Interviewer: How does a nanobody grip a sheet surface where aromatic and aliphatic side chains lie among charged ones? That is the problem posed by this site on a thioesterase domain-containing protein from Sphingobium.

The target sequence is: MSSNRSPDGLTMLARMADAAAARAAVHIARPVHLAACDRLDIRDIGEGVATLEIWPVRQDERAITLSVFATVHPAGGGARLAASGRFTFATSSHQTREYRP

The starting nanobody is: DVQLQASGGGSVQAGGSLRLSCVASQNISSSYPMGWYRQVPGSQRERVALIIRSVLDYAGSVEGRFTISRDNAKNSIYLQMNNLKPEDSAVYYCRAEGYREYWGQGTQVTVSS

Predicted complex (target, then binder):
């Protein structure tokens, strides 16, 4: 019997965000920071190999929003959606400019 | 660049069935996530079904009643809707969740009690 499957929701979320950030940095070609998350759905992760699918939803020169889907593939079959979310990454916008009254 | 067109809507009595189709204007990779959404006027769009490769996901309100499927040879996805209820009345849209957002035109589904 396997009774010790703990939910790794925060770990999965961190993996999704990190993978999305790496993809966003390639698209923007500049350092980016996580600006927003929405539509998060984190389920019972269970056991199995997790695969991340990352898809652009919206982008411009300063920001990109990526949909991330995490699916798990247990050795015994029965692949399922374990988590999904949208992550928006943006370039820094807090460069200081001189004030000239 | 890819245009999506949803069709197959119509009017049906509660308990009835409809099958929606969504065809793309050009080939869509079988790796693209595809989904069906619905919208009642004045509300946000709600995703009711999603297919990612061979993994299927449904909204709780339609689980067991709706089935999404994909025919890659026809560049199409389908939504089989069974045991329809009045609350399923909405405009249904298909979407390719790829590099850019792709929306098809909606198809109206009306379920009478």
């Amino acid at each position: 019997m396997s009774s010790n499957r703990s939910p790794d929701g925060l770990t999965m979320l961190a993996r999704m965000a990190d993978a999305a950030a790496a993809r966003a940095a390639v698209h923007i070609a500049r350092p980016v920071h996580l600006a927003a998350c929405d539509r998060l759905d984190i389920r019972d992760i269970g056991e199995g190999v997790a695969t991340l699918e990352i898809w652009p939803v919206r982008q411009d020169e300063r920001a990109i929003t990526l949909s991330v889907f995490a699916t798990v593939h247990p050795a015994g079959g029965g692949a399922r959606l374990a988590a999904s979310g949208r992550f928006t990454f943006a370039t820094s916008s807090h460069q200081t400019r001189e004030y000239r009254p | 660049d890819v245009q999506l067109q949803a069709s197959g809507g119509g009017s049906v009595q509660a308990g009835g069935s409809l099958r929606l189709s969504c065809v793309a204007s050009q080939n869509i990779s079988s790796s693209y996530p595809m989904g069906w959404y619905r919208q009642v006027p004045g509300s946000q769009r709600e995703r009711v079904a999603l297919i990612i490769r061979s993994v299927l996901d449904y909204a709780g309100s339609v689980e067991g009643r709706f089935t999404i499927s994909r025919d890659n040879a026809k560049n199409s996805i389908y939504l089989q809707m069974n045991n329809l209820k009045p609350e399923d009345s909405a405009v249904y849209y298909c979407r390719a969740e790829g590099y850019r957002e792709y929306w098809g035109q909606g198809t109206q589904v009306t379920v009478s009690s």

Designer: The site has to be met with both packing and polar chemistry. All structures and binding changes here are computed predictions, not measurements. Numbering runs sequentially along each chain, without an antibody scheme. Mutations are always in the binder, and each round is compared with the reference, the best design so far.

Interviewer: The first round is L50E, in CDR2, where Leu50 has no steady target contact. What happens?

Designer: It scores below the reference, and no reliable pose emerges. A carboxylate may be unwelcome so near the target's Phe69.

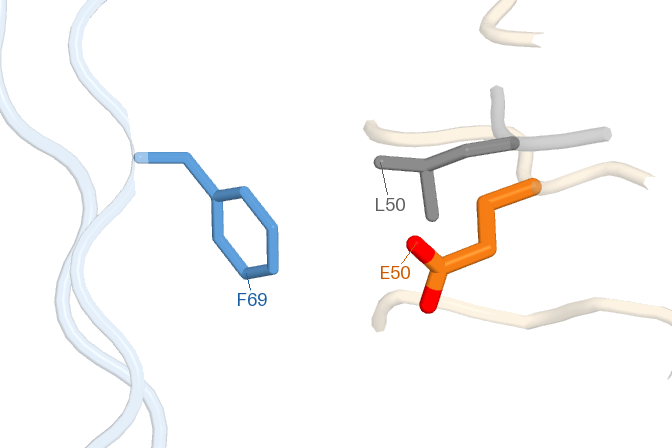
L50E near target Phe69, with the old side chain gray, the new one orange and target residues blue. Dashes in these pictures mark polar contacts in a single prediction; the text goes by what most predictions agree on, which may be fewer bonds.

Interviewer: Next is I52L/D57R/E97L. Ile52 in CDR2 and Glu97 in CDR3 rest on target Phe69, while Asp57 in CDR2 pairs with target Arg43 and touches target Leu81.

Designer: Predicted affinity is lower, and the pose is uncertain. Replacing a salt bridge with two facing arginines is a plausible cost, though the mutations can't be separated.

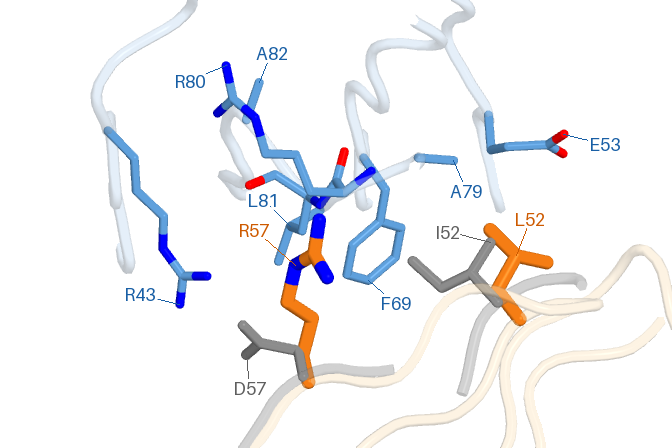
D57R and I52L laid onto the reference pose, near target Arg43, Phe69 and Leu81.

Interviewer: What about L56T? Leu56 in CDR2 makes no lasting contact.

Designer: It scores level with the reference, which stays. Thr56 doesn't engage the target either, so this position probably matters little to the interface.

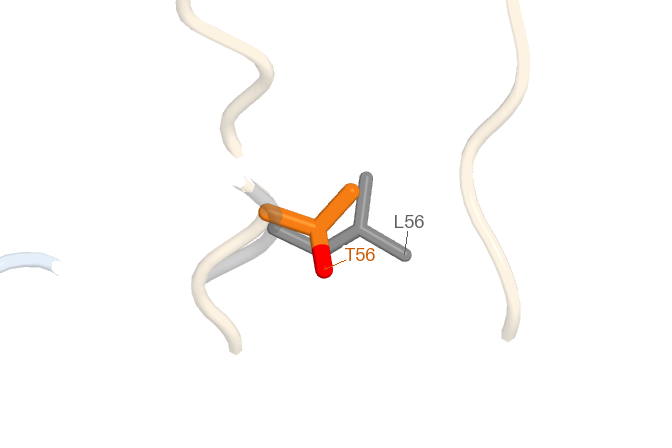
L56T, with no target residue close enough to draw.

Interviewer: And P33T/E101Y? Pro33 in CDR1 lies against target Trp55 and Phe69, and Glu101 in CDR3 has no steady partner.

Designer: The pair is predicted to diminish binding, with no dependable pose. Proline's ring suits aromatic faces and stiffens the loop, so its loss may matter, but Tyr101 could also contribute.

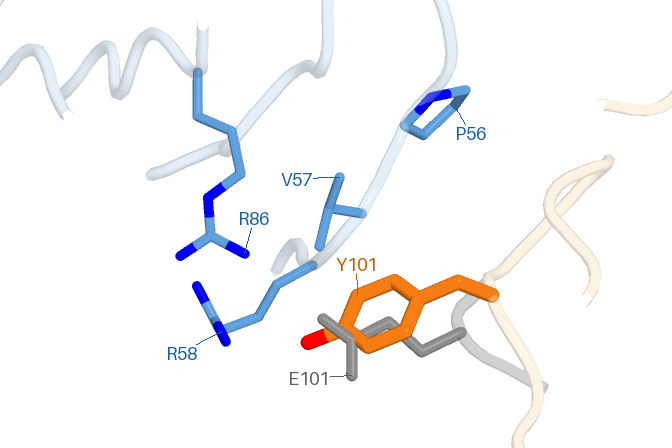
E101Y laid onto the reference pose, near target Pro56, Val57, Arg58 and Arg86.

Interviewer: P33D/Y99W changes that proline along with Tyr99 in CDR3, which grazes target Pro56 and Val57.

Designer: This scores below the reference, and the binder can't be placed confidently. Aspartate would put a charge against two aromatic rings, and tryptophan's bulk may be an added burden.

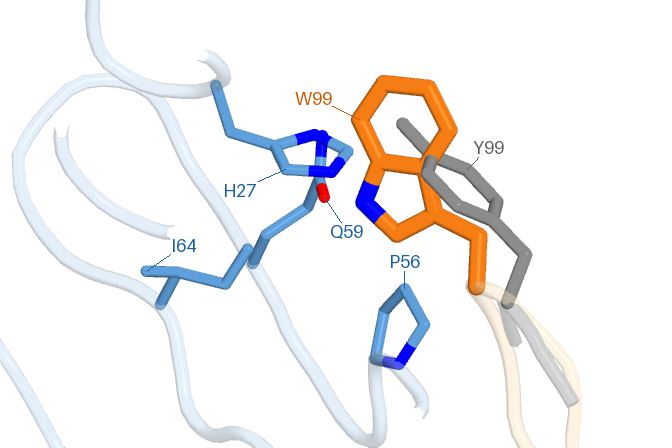
Y99W laid onto the reference pose, near target His27, Pro56, Gln59 and Ile64.

Interviewer: How does V55N fare? The binder's Val55, in CDR2, nestles against target Thr71, Ala79 and Arg80.

Designer: Predicted affinity drops, and no clear pose remains. That patch seems to prefer a compact nonpolar group to an amide that needs hydrogen-bond partners.

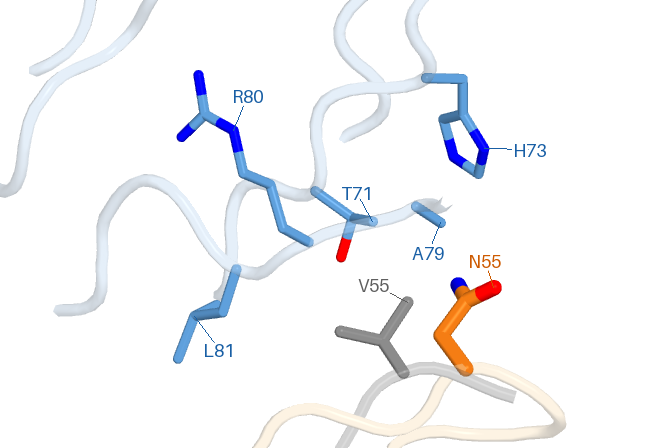
V55N among target Thr71, His73, Ala79, Arg80 and Leu81.

Interviewer: Next door is S54D. Ser54 has no regular contact with the target.

Designer: It is predicted to boost binding and becomes the reference. Asp54 hydrogen-bonds to His73 in a target loop. The carboxylate likely reaches a partner that the shorter serine can't hold.

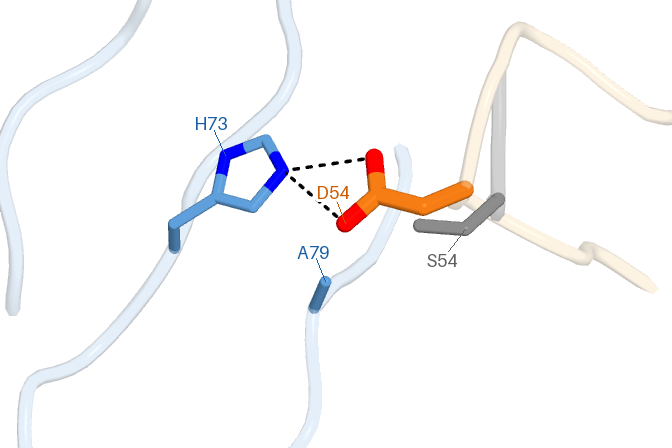
S54D beside target His73 and Ala79.

Interviewer: Then comes L50K/I52A. In this reference, Leu50 touches target Phe69 and Leu81, and Ile52 also meets Phe69.

Designer: Predicted affinity is far lower, without a trustworthy pose. Adding a charge and trimming a side chain could both spoil the nonpolar cover over Phe69.

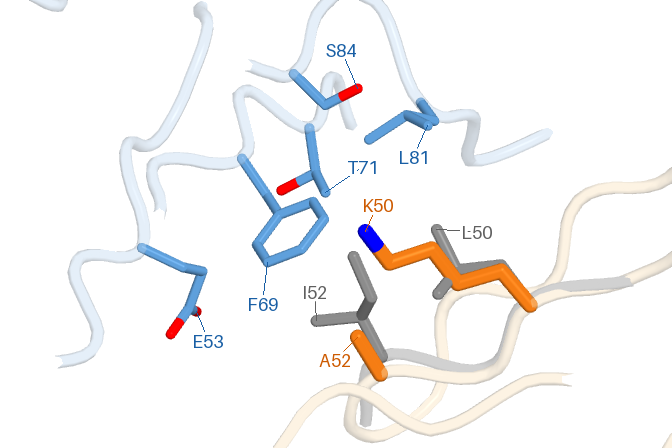
L50K and I52A laid onto the reference pose, near target Glu53, Phe69 and Leu81.

Interviewer: What of S31N/Y32A/Y99G? In CDR1, Ser31 brushes target Trp55 and Tyr32 leans on it. Tyr99 just reaches target Val57.

Designer: The trio scores above the reference and is carried forward. Ala32 still packs on Trp55, Asn31 lightly touches target Glu53 and Trp55, and Gly99 skims target Pro56. The binder's Glu97 gains packing on Trp55 and a hydrogen bond to target Ser67, while its framework Arg47 bonds to target Ser84. Shedding two large rings may let the loops settle closer, but no single mutation can take the credit.

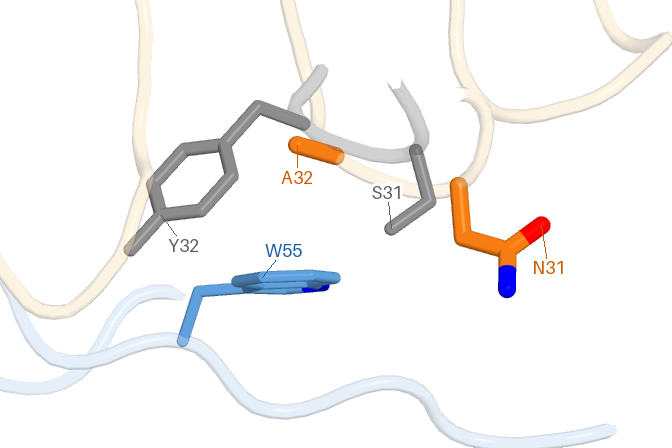
Y32A and S31N beside target Trp55.

Interviewer: Now P33E/L50D/V55P. Pro33 sits on target Trp55 and Phe69, Leu50 on Phe69, and Val55 on target Thr71, Ala79, Arg80 and Leu81.

Designer: It scores far below the reference, with no convincing pose. Two acids land on aromatic surface and proline constrains the CDR2 backbone, any of which might be responsible.

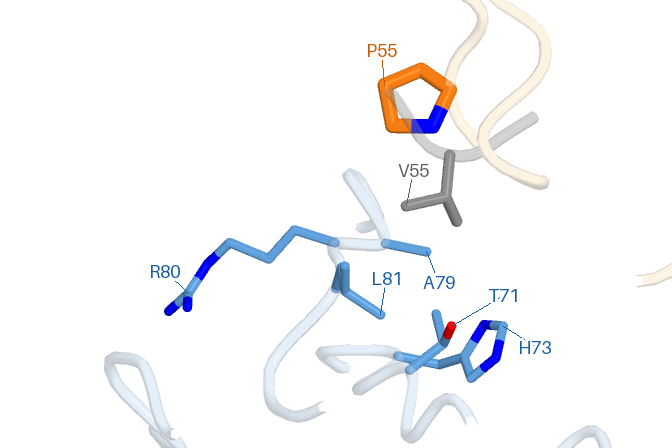
V55P near target Thr71, His73, Ala79, Arg80 and Leu81.

Interviewer: And I52L/G98Y? Ile52 contacts target Glu53 and Phe69, while Gly98 in CDR3 has no consistent partner.

Designer: Predicted affinity is higher, making this the reference. Leu52 keeps the same partners, and Tyr98 finds none. The binder's Leu50 picks up target Leu81 and its Glu97 picks up Phe69, while its Arg53 loses some packing on target Glu53. A subtle repacking is possible, but the contacts don't reveal which mutation helps. Leucine's fit here suggests that the trouble with I52L/D57R/E97L lies in the other two changes.

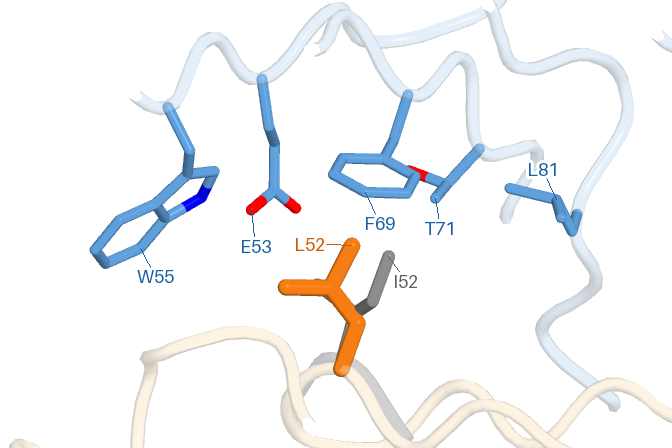
I52L among target Glu53, Trp55, Phe69, Thr71 and Leu81.

Interviewer: What does E97M/E101Q do? Glu97 lies on target Trp55 and Phe69 and bonds to target Ser67. Glu101 now rests on target Val57, with a backbone-to-backbone hydrogen bond.

Designer: It is predicted to diminish binding sharply, leaving the pose unresolved. Glutamine could keep a backbone bond, whereas methionine is a poor partner for serine's hydroxyl. That points tentatively to position 97, though both lose a negative charge.

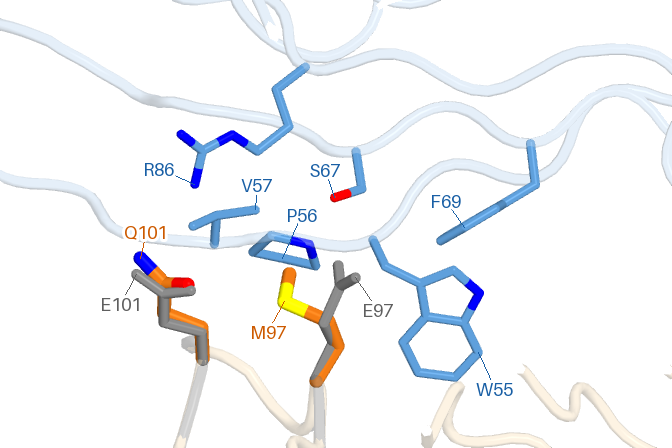
E97M and E101Q laid onto the reference pose, near target Trp55, Val57, Ser67, Phe69 and Arg86.

Interviewer: Next, P33V/D57Y/R95V. Pro33 meets the two aromatics, Asp57 bridges to target Arg43, and Arg95 in CDR3 sits near the like-charged target Arg86.

Designer: Predicted affinity is much lower, and no pose is credible. Any relief from repulsion may be outweighed by losing the proline ring and the salt bridge.

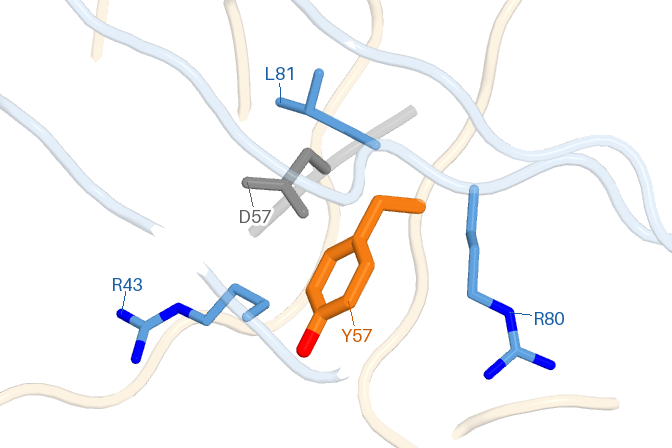
D57Y near target Arg43, Arg80 and Leu81.

Interviewer: How about R100H? Arg100 in CDR3 only grazes target Pro56 and Val57.

Designer: Predicted binding is essentially unchanged, so the reference stands. His100 brushes the same residues plus target Arg58, and the binder's Arg53 regains packing on target Glu53. Such glancing contacts probably count for little.

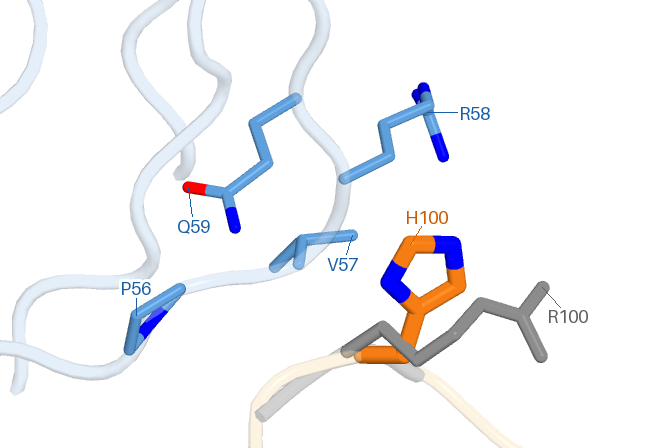
R100H near target Pro56, Val57, Arg58 and Gln59.

Interviewer: Then R53Y. The binder's Arg53, in CDR2, forms a salt bridge with the target's Glu53.

Designer: It scores far below the reference. Tyr53 hydrogen-bonds to that glutamate and packs against it, while the binder's Leu50 loses target Leu81. A neutral hydrogen bond apparently can't replace the charge pair.

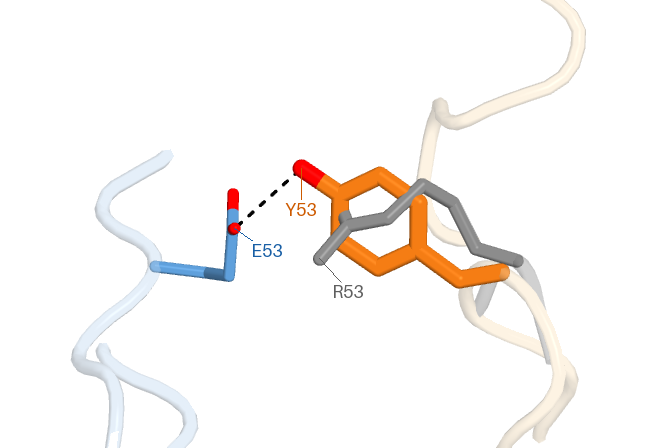
R53Y beside target Glu53.

Interviewer: And D54S, which restores serine where Asp54 bonds to target His73?

Designer: The reversal is predicted to diminish binding. Ser54 only skims target Thr71 and His73. The binder also loses the contacts of Arg47 with target Ser84, Leu50 with target Leu81, and Leu52 with target Glu53. Together with S54D, this suggests that the aspartate helps seat the wider interface.

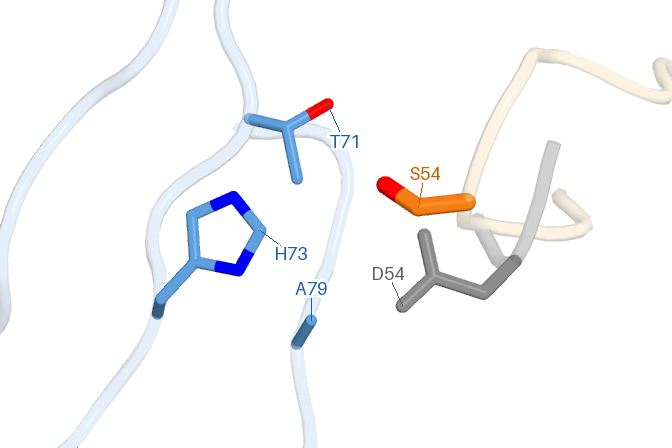
D54S near target Thr71, His73 and Ala79.

Interviewer: What about E97Q alone? Glu97 spans target Trp55 and Phe69 and bonds to target Ser67.

Designer: Predicted affinity falls steeply, and no firm pose is found. Glutamine has nearly the same shape, so the carboxylate itself seems important, perhaps as a stronger hydrogen-bond acceptor or a counterweight to nearby arginines. That also fits the variants carrying leucine or methionine here.

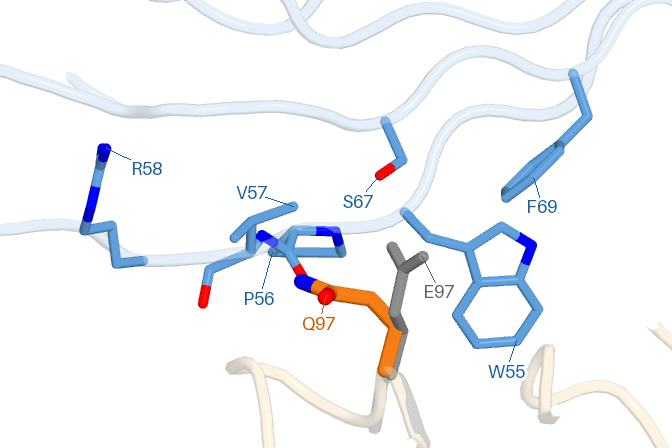
E97Q laid onto the reference pose, near target Trp55, Val57, Ser67 and Phe69.

Interviewer: D54F/D57F/E97L replaces the binder's partners for target His73, Arg43 and Ser67. How does it score?

Designer: Far below the reference, with the placement in doubt. Three carboxylates disappear together, and extra nonpolar bulk presumably can't make up for their polar bonds.

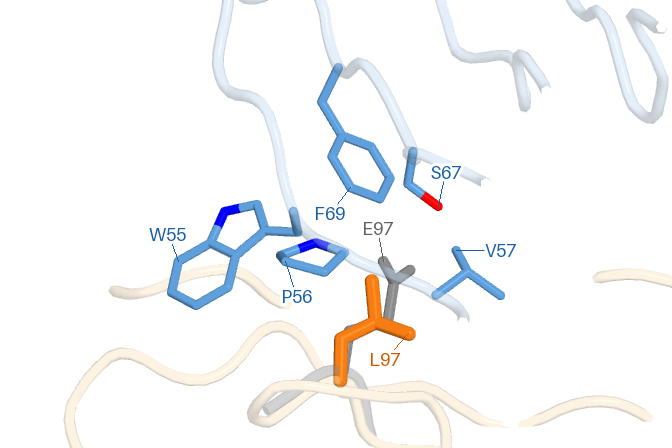
E97L laid onto the reference pose, near target Trp55, Ser67 and Phe69.

Interviewer: And L50F? Leu50 lies against target Phe69 and Leu81.

Designer: It scores about even with the reference, so leucine stays. Phe50 keeps both contacts, while the binder's Val55 loses target Ala79. Nonpolar character seems to matter more than exact shape, consistent with the lower scores of every variant charged here.

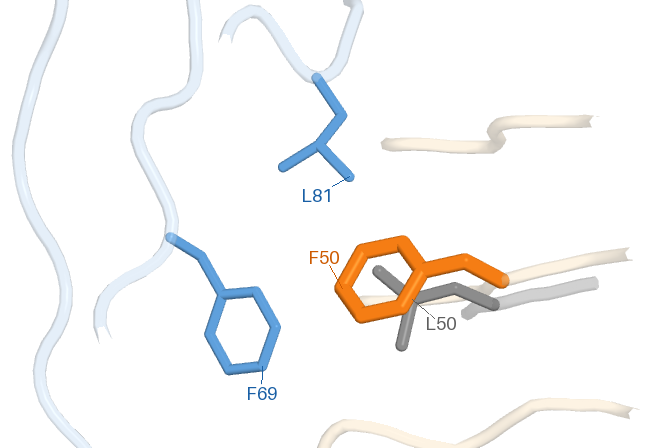
L50F beside target Phe69 and Leu81.

Interviewer: Which design comes out best overall?

Designer: The one combining S54D, S31N/Y32A/Y99G and I52L/G98Y. Its predicted affinity is far higher than the starting nanobody's, and its modelled interface is moderately confident.

Its sequence is: DVQLQASGGGSVQAGGSLRLSCVASQNISSNAPMGWYRQVPGSQRERVALILRDVLDYAGSVEGRFTISRDNAKNSIYLQMNNLKPEDSAVYYCRAEYGREYWGQGTQVTVSS

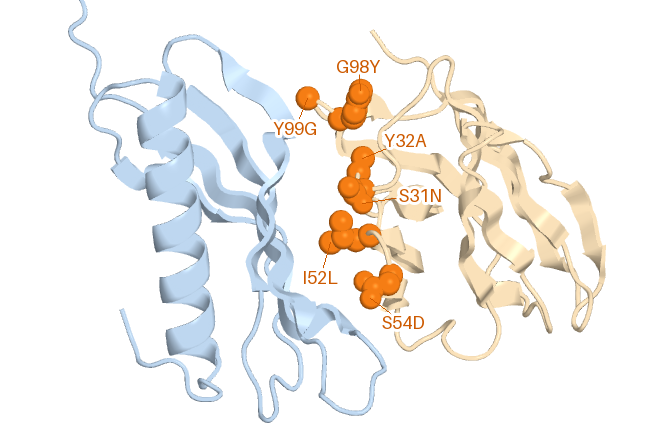
The final complex, with the target pale blue, the binder pale orange and side chains that differ from the start as orange spheres.

Interviewer: So what does this target want from a binder?

Designer: The predictions favor nonpolar cover for the target's Trp55, Phe69 and Leu81. In the binder, that means Pro33, leucine or phenylalanine at 50, Leu52, and compact Val55 reaching toward target Thr71 and Ala79. Small residues at 32 and 99 suit the site, although they are only tested together.

Around that core, the predictions favor specific polar partners: binder Arg53 for target Glu53, Asp54 for target His73, and Glu97 for target Ser67. Asp57 opposite target Arg43 also looks worth keeping, though it only changes in combinations. Binder Arg47 and the backbone of Glu101 add hydrogen bonds to target Ser84 and Val57, while binder positions 56 and 100 tolerate the substitutions tried.

What they disfavor is a charge at binder position 50, an amide at 55, and neutral replacements at 53, 54 or 97, even one as similar as glutamine is to glutamate. Every variant lacking Pro33 also scores lower, though always with other mutations present.